# Minibinder interface on a Halorubrum sensor histidine kinase

## The surface the binder covers

The target is a sensor histidine kinase from Halorubrum, or possibly one domain of it. The binder covers a strand face rich in acid: E16, E50 and E52 all point carboxylates at it. Between and beside these acids lie a small greasy spot at V18 and a flat stretch at S34, A35 and G36. Loops frame the face, with P32 and N33 on one side and A53 to N58 on another. One basic residue, R101, sits on a nearby helix.

Target sequence: MASKPPVHGSSAHTEEFVIDLVAEGIENARGPNSAGIVVSVDANHTLRIEIEAANELNWELDARIANGSLEIGRAFNDGDGVPDDVIPNWVKRVGGVVVDRMEEGRV

The binder is a 74-residue helical minibinder. Its helix 1 runs along V18, the S34–G36 strand and the N33 loop, while its helix 4 brings a row of arginines to the acids. This is the first incumbent, the design every change is compared with until another replaces it.

Starting binder sequence: MSEELRRNINYLKELVVGANPDAPDITDDFKEDLESGELSPEEAIEKFRRRVKRMPERYKRLIARALRRIRRLL

Predicted complex (target, then binder):
């Protein structure tokens, strides 16, 4: 959410949706074809992204959008913090779809 | 059925099968109940909830989120 605080009437703007991983060309080695997303945006344009799928441990990202891209600050797998260089590619790819969805929703 | 609703039902099926691989028909029956018009959406959802109520808590939470999205799309 470039340029403004959260929408009035909410302490955080939250959106929930499902991503079809197959349709997005996102390969997930454990096999689920879809992922449930909960994304929250605060006043400083900080994103909390929850990524859920069958047979996967939860992923959570603290991130921001910079120059149309997701910059991940912290990542958690089932509540455990993980270093940036071990975040799976499919999780990063999902982050990109979330950015696209949020930019589409603003227009 | 809208594409968004279809995505959510497919995700719901993956959750149900993930929790119990021997129960793929629970979600198929739910989809049929929604499409047939013989039950209201609320009746179809409640019937589905009864069938999944004993699943592991992690899956029940994900299923509840998916049902909330589906309810908004109906």
């Amino acid at each position: 959410m470039a340029s403004k605080p959260p929408v009035h009437g909410s302490s955080a703007h939250t959106e929930e949706f499902v991503i079809d991983l197959v349709a997005e060309g996102i390969e997930n080695a454990r096999g689920p074809n879809s992922a449930g997303i909960v994304v929250s945006v605060d006043a400083n344009h900080t994103l909390r992204i929850e990524i859920e799928a069958a047979n996967e441990l939860n992923w959570e990202l603290d991130a921001r959008i910079a120059n149309g891209s997701l910059e991940i600050g912290r990542a958690f797998n089932d509540g455990d913090g993980v270093p940036d260089d071990v975040i799976p590619n499919w999780v990063k790819r999902v982050g990109g779809v979330v950015v696209d969805r949020m930019e589409e929703g603003r227009v | 059925m809208s594409e968004e609703l279809r995505r959510n039902i497919n995700y719901l099926k993956e959750l149900v099968v993930g929790a119990n691989p021997d129960a793929p028909d629970i979600t198929d029956d739910f989809k049929e109940d929604l499409e047939s018009g013989e039950l209201s959406p609320e009746e179809a959802i409640e019937k589905f909830r009864r069938r999944v109520k004993r699943m592991p808590e992690r899956y029940k939470r994900l299923i509840a989120r998916a049902l909330r999205r589906i309810r908004r799309l109906l």

The structures and the binding outcomes on this page are all computed; none is a laboratory measurement.

## Helix 1 and helix 4 across the strands

The first mutant pairs E14→D on helix 1 with L62→Y on helix 4. Model says the pair greatly weakens the interface with the target, so the incumbent stays. In the incumbent, binder E14 packs against target P32 and N33 and hydrogen-bonds to N33 and S34, while binder L62 rests on target E52. The mutant has no reliably placed complex, so its new contacts can't be read. Aspartate keeps the charge of glutamate but is shorter, which may cost reach; the pair doesn't show how much each substitution contributes.

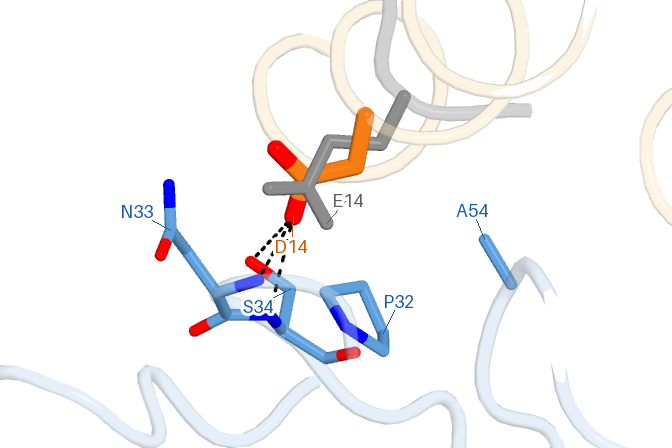
Close-up of E14→D on the binder, with target residues P32, N33, S34 and A54 in blue, the old side chain in gray and the new one in orange. Throughout, dashed lines are the polar contacts of just the one model drawn; the discussion ignores those that don't recur across predictions.

Two helix 1 residues change together in the R7→M, Y11→G mutant. Modelled in complex with the target, it is seemingly a far weaker binder, and the incumbent is kept. Binder Y11 lies over target V18, S34, A35 and G36 and hydrogen-bonds to the backbone of E52. Binder R7 packs on V18 but sits near R101, a like charge. Glycine has no side chain to cover the strand, a likely reason for the loss, though R7→M may also contribute.

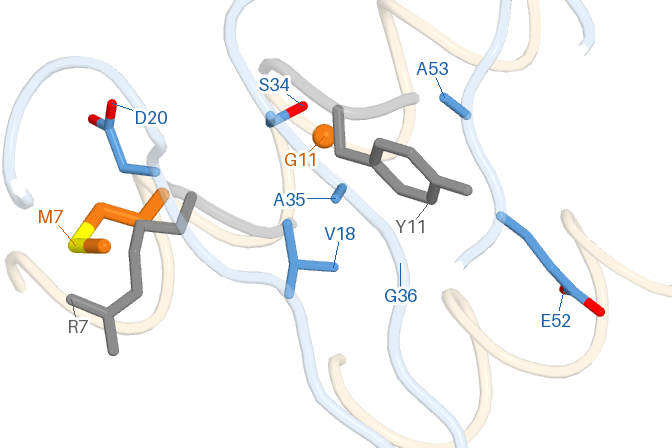
Close-up of Y11→G and R7→M on the binder, with target residues V18, D20, S34, A35, G36, E52 and A53.

On helix 4, L62→R is combined with R65→H. According to the structural model, the pair leaves binding to the target about unchanged, and the incumbent stays. Binder R62 still packs on target E52 and adds hydrogen bonds to N58 and to the backbone of A53 and E56. Binder R65 had salt bridges with E50 and E52; H65 keeps only a hydrogen bond to E52. A gain at 62 may be offsetting a loss at 65, but the pair alone can't settle that.

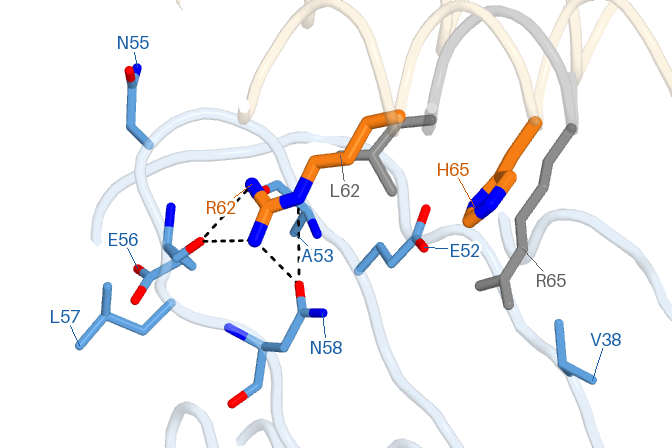
Close-up of L62→R and R65→H on the binder, with target residues V38, E52, A53, N55, E56, L57 and N58.

E14→A tests helix 1 position 14 by itself. Model says it greatly weakens the interface with the target, and the incumbent stays. Alanine is small and nonpolar, so it can't replace the hydrogen bonds that binder E14 makes to target N33 and S34, nor much of its packing on P32 and N33. That is the probable reason, although the model gives no dependable pose in which to check it.

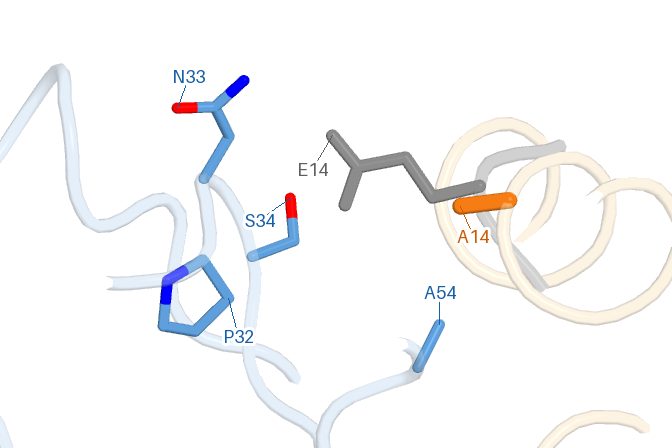
Close-up of E14→A on the binder, with target residues P32, N33, S34 and A54.

## The loop before helix 4 and the start of helix 1

P56→R, in the loop before helix 4, comes with A64→R on helix 4. Modelled in complex with the target, this mutant is seemingly a far weaker binder, so neither substitution is carried forward. Neither original residue has a steady contact with the target, so the contacts don't explain the result. Losing a proline may disturb the loop that leads into helix 4, but this mutant can't separate that from any effect of A64→R.

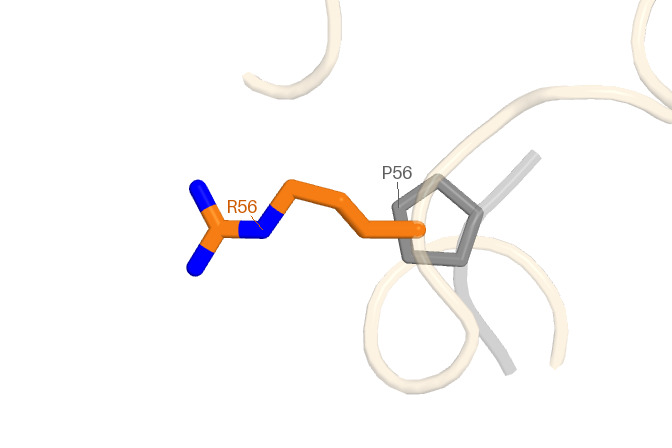
Close-up of P56→R on the binder, where no target residue is close enough to be drawn.

R7→N and Y11→D return to the V18 side of helix 1. According to the structural model, they greatly decrease binding to the target, and the incumbent stays. Aspartate is small and charged where binder Y11 offers a broad aromatic ring to target V18, S34, A35 and G36. Poor packing there is a reasonable inference, with the share due to R7→N unknown, as the mutant's own placement is uncertain.

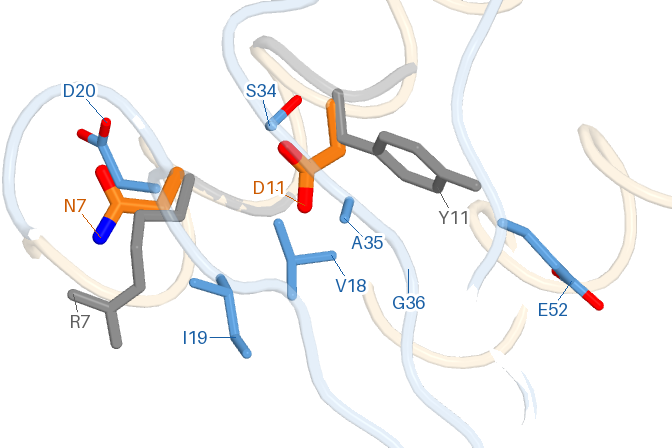
Close-up of Y11→D and R7→N, laid onto the earlier design's pose, with target residues V18, I19, D20, S34, A35, G36 and E52.

E4→Y and N8→M change two more residues on helix 1. Model says the pair greatly weakens the interface with the target, and the incumbent remains. Binder E4 has only a marginal contact with target R101, and binder N8 packs on V18. Methionine might be expected to suit a greasy neighbor such as V18, so the old contacts give no clear reason for the size of the drop, nor do they say which substitution matters more.

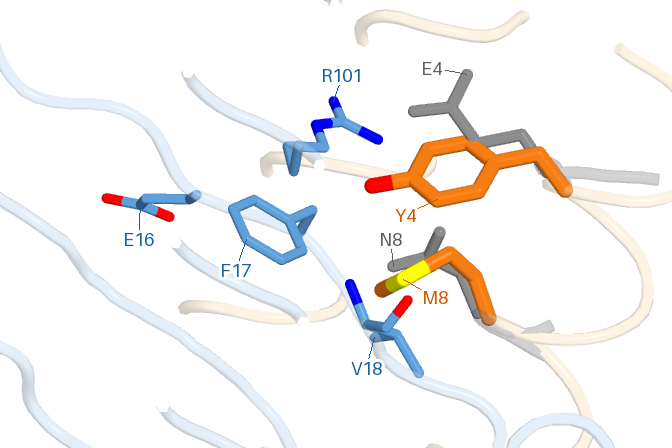
Close-up of E4→Y and N8→M, laid onto the earlier design's pose, with target residues E16, F17, V18 and R101.

## Position 62 and the V18 patch

L62→R now stands alone on helix 4. Modelled in complex with the target, the mutant is seemingly a stronger binder, and it becomes the incumbent. Binder R62 keeps the packing on target E52 and gains hydrogen bonds to N58 and to the backbone of A53 and E56. A long, positively charged side chain plausibly suits this acidic, polar corner. The gain comes despite some lost contacts elsewhere: L15 on A54, and the hydrogen bonds from R58 and Y59 to the backbone of E56 and N55.

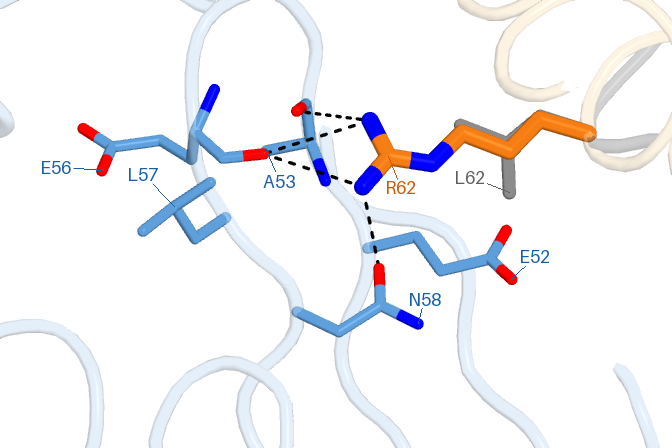
Close-up of L62→R on the binder, with target residues E52, A53, E56, L57 and N58.

N8→E on helix 1 is joined by E32→R on helix 2. According to the structural model, the pair increases binding to the target, and both substitutions enter the incumbent. Binder residue 8 packs on target V18 before and after, and residue 32 has no steady target contact in either form. The listed contacts therefore don't explain the gain, and it can't be divided between the two.

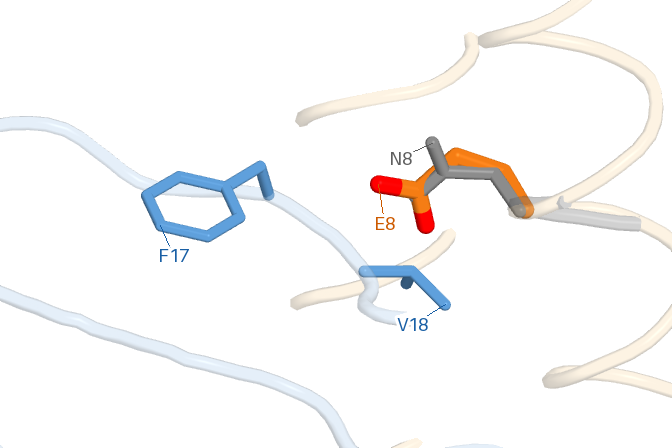
Close-up of N8→E on the binder, with target residues F17 and V18.

R65→N and R69→L remove two helix 4 arginines. Model says they greatly weaken the interface with the target, so the incumbent stays. Binder R65 forms salt bridges with target E50 and E52, and binder R69 with E16. Both replacements are uncharged, so losing attraction to these acids is the likely cause, though the complex is too poorly defined to show what remains or how the loss is shared.

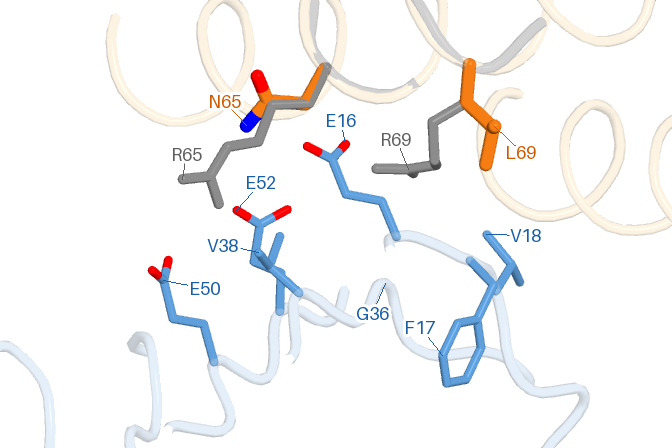
Close-up of R65→N and R69→L, laid onto the earlier design's pose, with target residues E16, F17, V18, G36, V38, E50 and E52.

E8→S revisits helix 1 position 8 alone. Modelled in complex with the target, the mutant is seemingly a weaker binder, and E8 is retained. Serine is shorter and makes only a slight contact with target V18, where glutamate packs firmly. That lost coverage may explain the drop, even though binder Y11 gains a hydrogen bond to the backbone of E52.

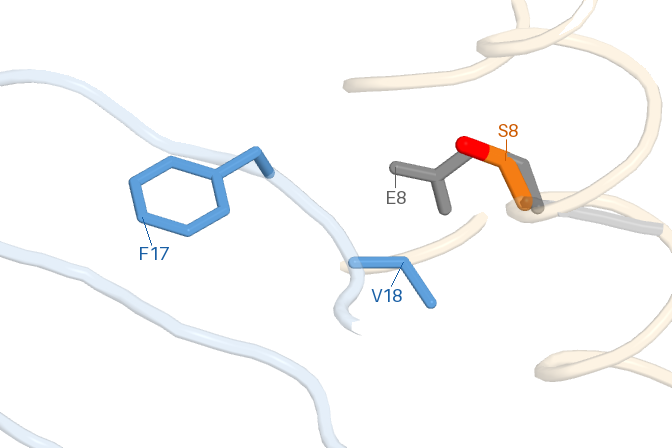
Close-up of E8→S on the binder, with target residues F17 and V18.

## The A54 side, the E16 side and the N58 loop

L15→R on helix 1 is paired with R68→A on helix 4. According to the structural model, the pair greatly decreases binding to the target, and the incumbent stays. Binder L15 only grazes target A54 here, whereas binder R68 has a salt bridge with E16 that alanine can't make. Losing that charge pair may matter, but the effect of placing arginine at 15 remains unresolved.

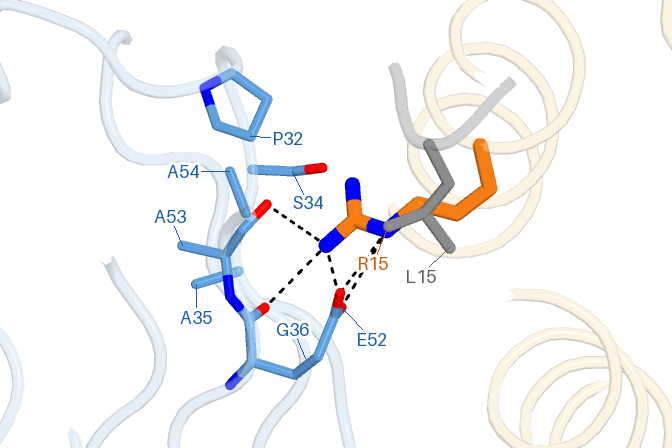
Close-up of L15→R on the binder, with target residues P32, S34, A35, G36, E52, A53 and A54.

N20→E, in a loop, accompanies R62→L, which restores the original leucine on helix 4. Model says the pair leaves the interface with the target about as strong, and the incumbent is kept. Binder L62 still packs on target E52 but gives up the hydrogen bonds to A53, E56 and N58. Binder R58 gains a salt bridge with E52 and a hydrogen bond to the backbone of A53, which may compensate. Residue 20 has no steady target contact, so any part it plays is unclear.

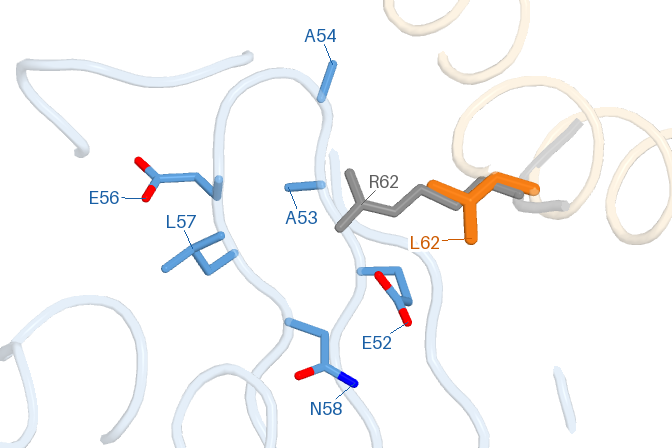
Close-up of R62→L on the binder, with target residues E52, A53, A54, E56, L57 and N58.

R68→H and R69→N alter the end of helix 4 that faces target E16. Modelled in complex with the target, the mutant is seemingly a weaker binder, so both arginines stay. H68 makes only a slight contact with E16, and N69 keeps a hydrogen bond but no salt bridge. Binder R65 and R72 gain contacts with E16, yet these apparently don't make up for the weaker charge pairing.

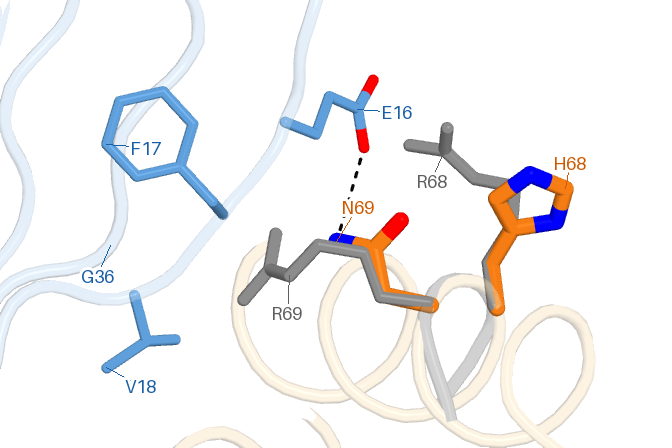
Close-up of R69→N and R68→H on the binder, with target residues E16, F17, V18 and G36.

## Positions off the contact surface, and 62 again

V17→I on helix 1 and K31→L on helix 2 lie away from the target. According to the structural model, the pair increases binding to the target, and both enter the incumbent. Neither position has a steady target contact before or after. The benefit might come from better packing within the binder, since both new side chains are greasy, but the contacts can't confirm this.

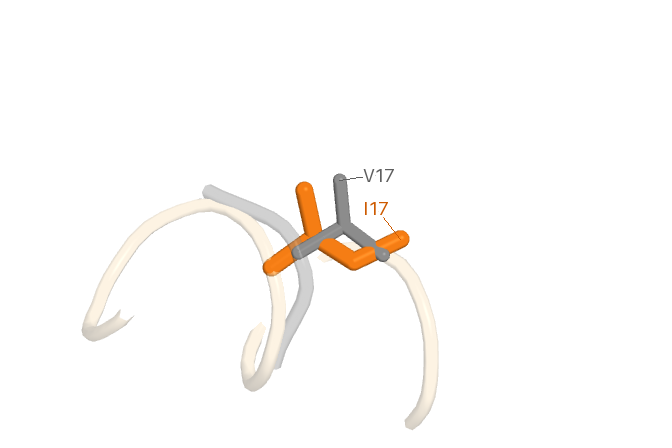
Close-up of V17→I on the binder, where no target residue is close enough to be drawn.

A64→R returns on helix 4, this time without the change at P56. Model says it leaves the interface with the target about as strong, and the incumbent keeps A64. Neither alanine nor arginine has a steady target contact here, which fits the small effect. This shifts suspicion for the earlier P56→R, A64→R result toward P56→R, although the rest of the binder has changed since then.

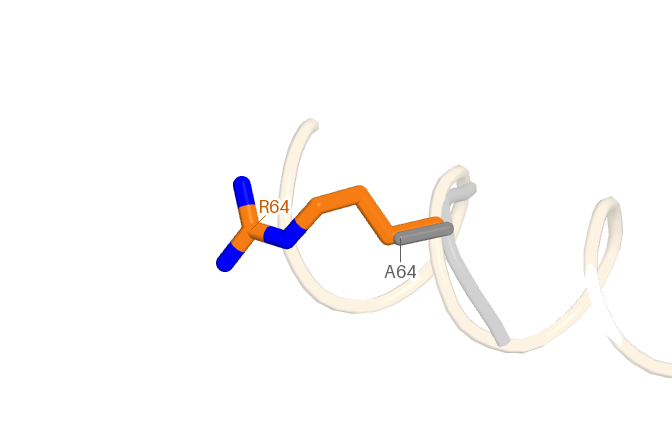
Close-up of A64→R on the binder, where no target residue is close enough to be drawn.

R62→Q puts a shorter, uncharged polar residue at position 62. Modelled in complex with the target, the mutant is seemingly a far weaker binder, and R62 stays. Glutamine only brushes target E52, A53 and N58, losing both the firm packing and the hydrogen bonds of arginine. Binder Y59 also loses its hydrogen bond to the backbone of N55, and R61 its salt bridge with E50. Weak contact at 62 is a plausible cause.

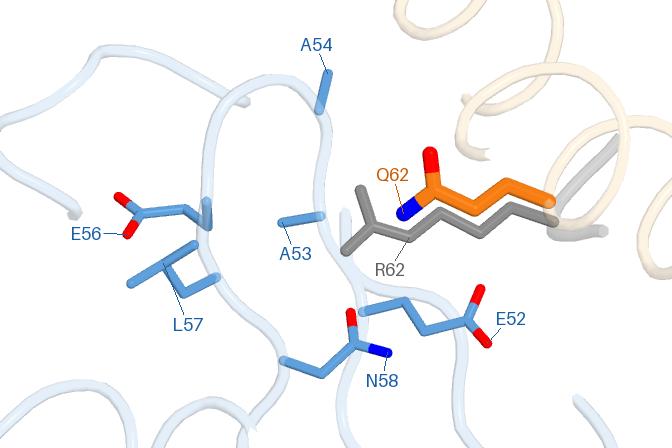
Close-up of R62→Q on the binder, with target residues E52, A53, A54, E56, L57 and N58.

## The whole interface

The overall best is the incumbent carrying N8→E, V17→I, K31→L, E32→R and L62→R. It is predicted to bind far better than the starting design, and its modelled interface is well defined. Y11 and E14 hold the strand and the N33 loop, R62 spans E52 and the A53–N58 loop, and R61, R65, R68 and R69 pair with the target's acids.

Final binder sequence: MSEELRREINYLKELVIGANPDAPDITDDFLRDLESGELSPEEAIEKFRRRVKRMPERYKRRIARALRRIRRLL

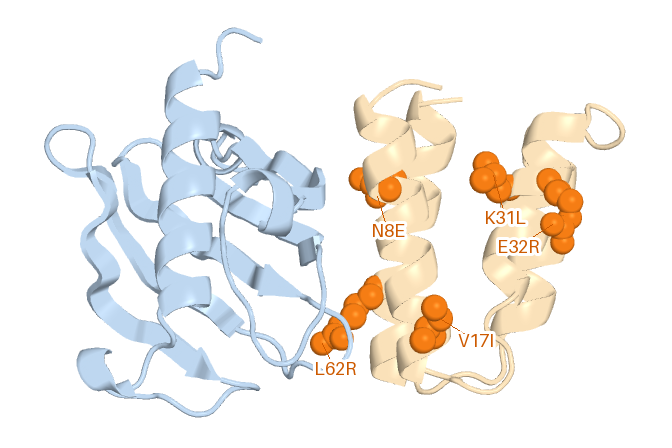
The whole final complex, with the target in pale blue, the binder in pale orange, and the side chains that differ from the start as orange spheres.

## What this target wants from a binder

The predictions favor positive charge on helix 4, facing target E16, E50 and E52. Arginines at 65, 68 and 69 supply it, and every mutant that replaces two of them together is predicted to be weaker. R65→H appears only beside L62→R, where binding is predicted to hold steady, so its own cost is uncertain.

Position 62 wants a side chain that packs firmly on target E52. Arginine does this and also reaches the neighboring loop. Leucine packs there too: it is predicted to be weaker than arginine in the starting design, yet about equal later, alongside N20→E. Glutamine makes poor contact and is best avoided.

On helix 1, the predictions favor keeping glutamate at 14 for target N33 and S34; alanine alone is predicted to be very costly. They also favor a broad aromatic at 11 over the V18 and S34–G36 surface, though glycine and aspartate were tried there only alongside changes at R7. At position 8, glutamate is predicted to beat serine, while its advantage over the original asparagine is tied up with E32→R.

Away from the contact surface, V17→I with K31→L is predicted to help, and A64 appears tolerant in the later design. P56 is best left alone until it is tested by itself.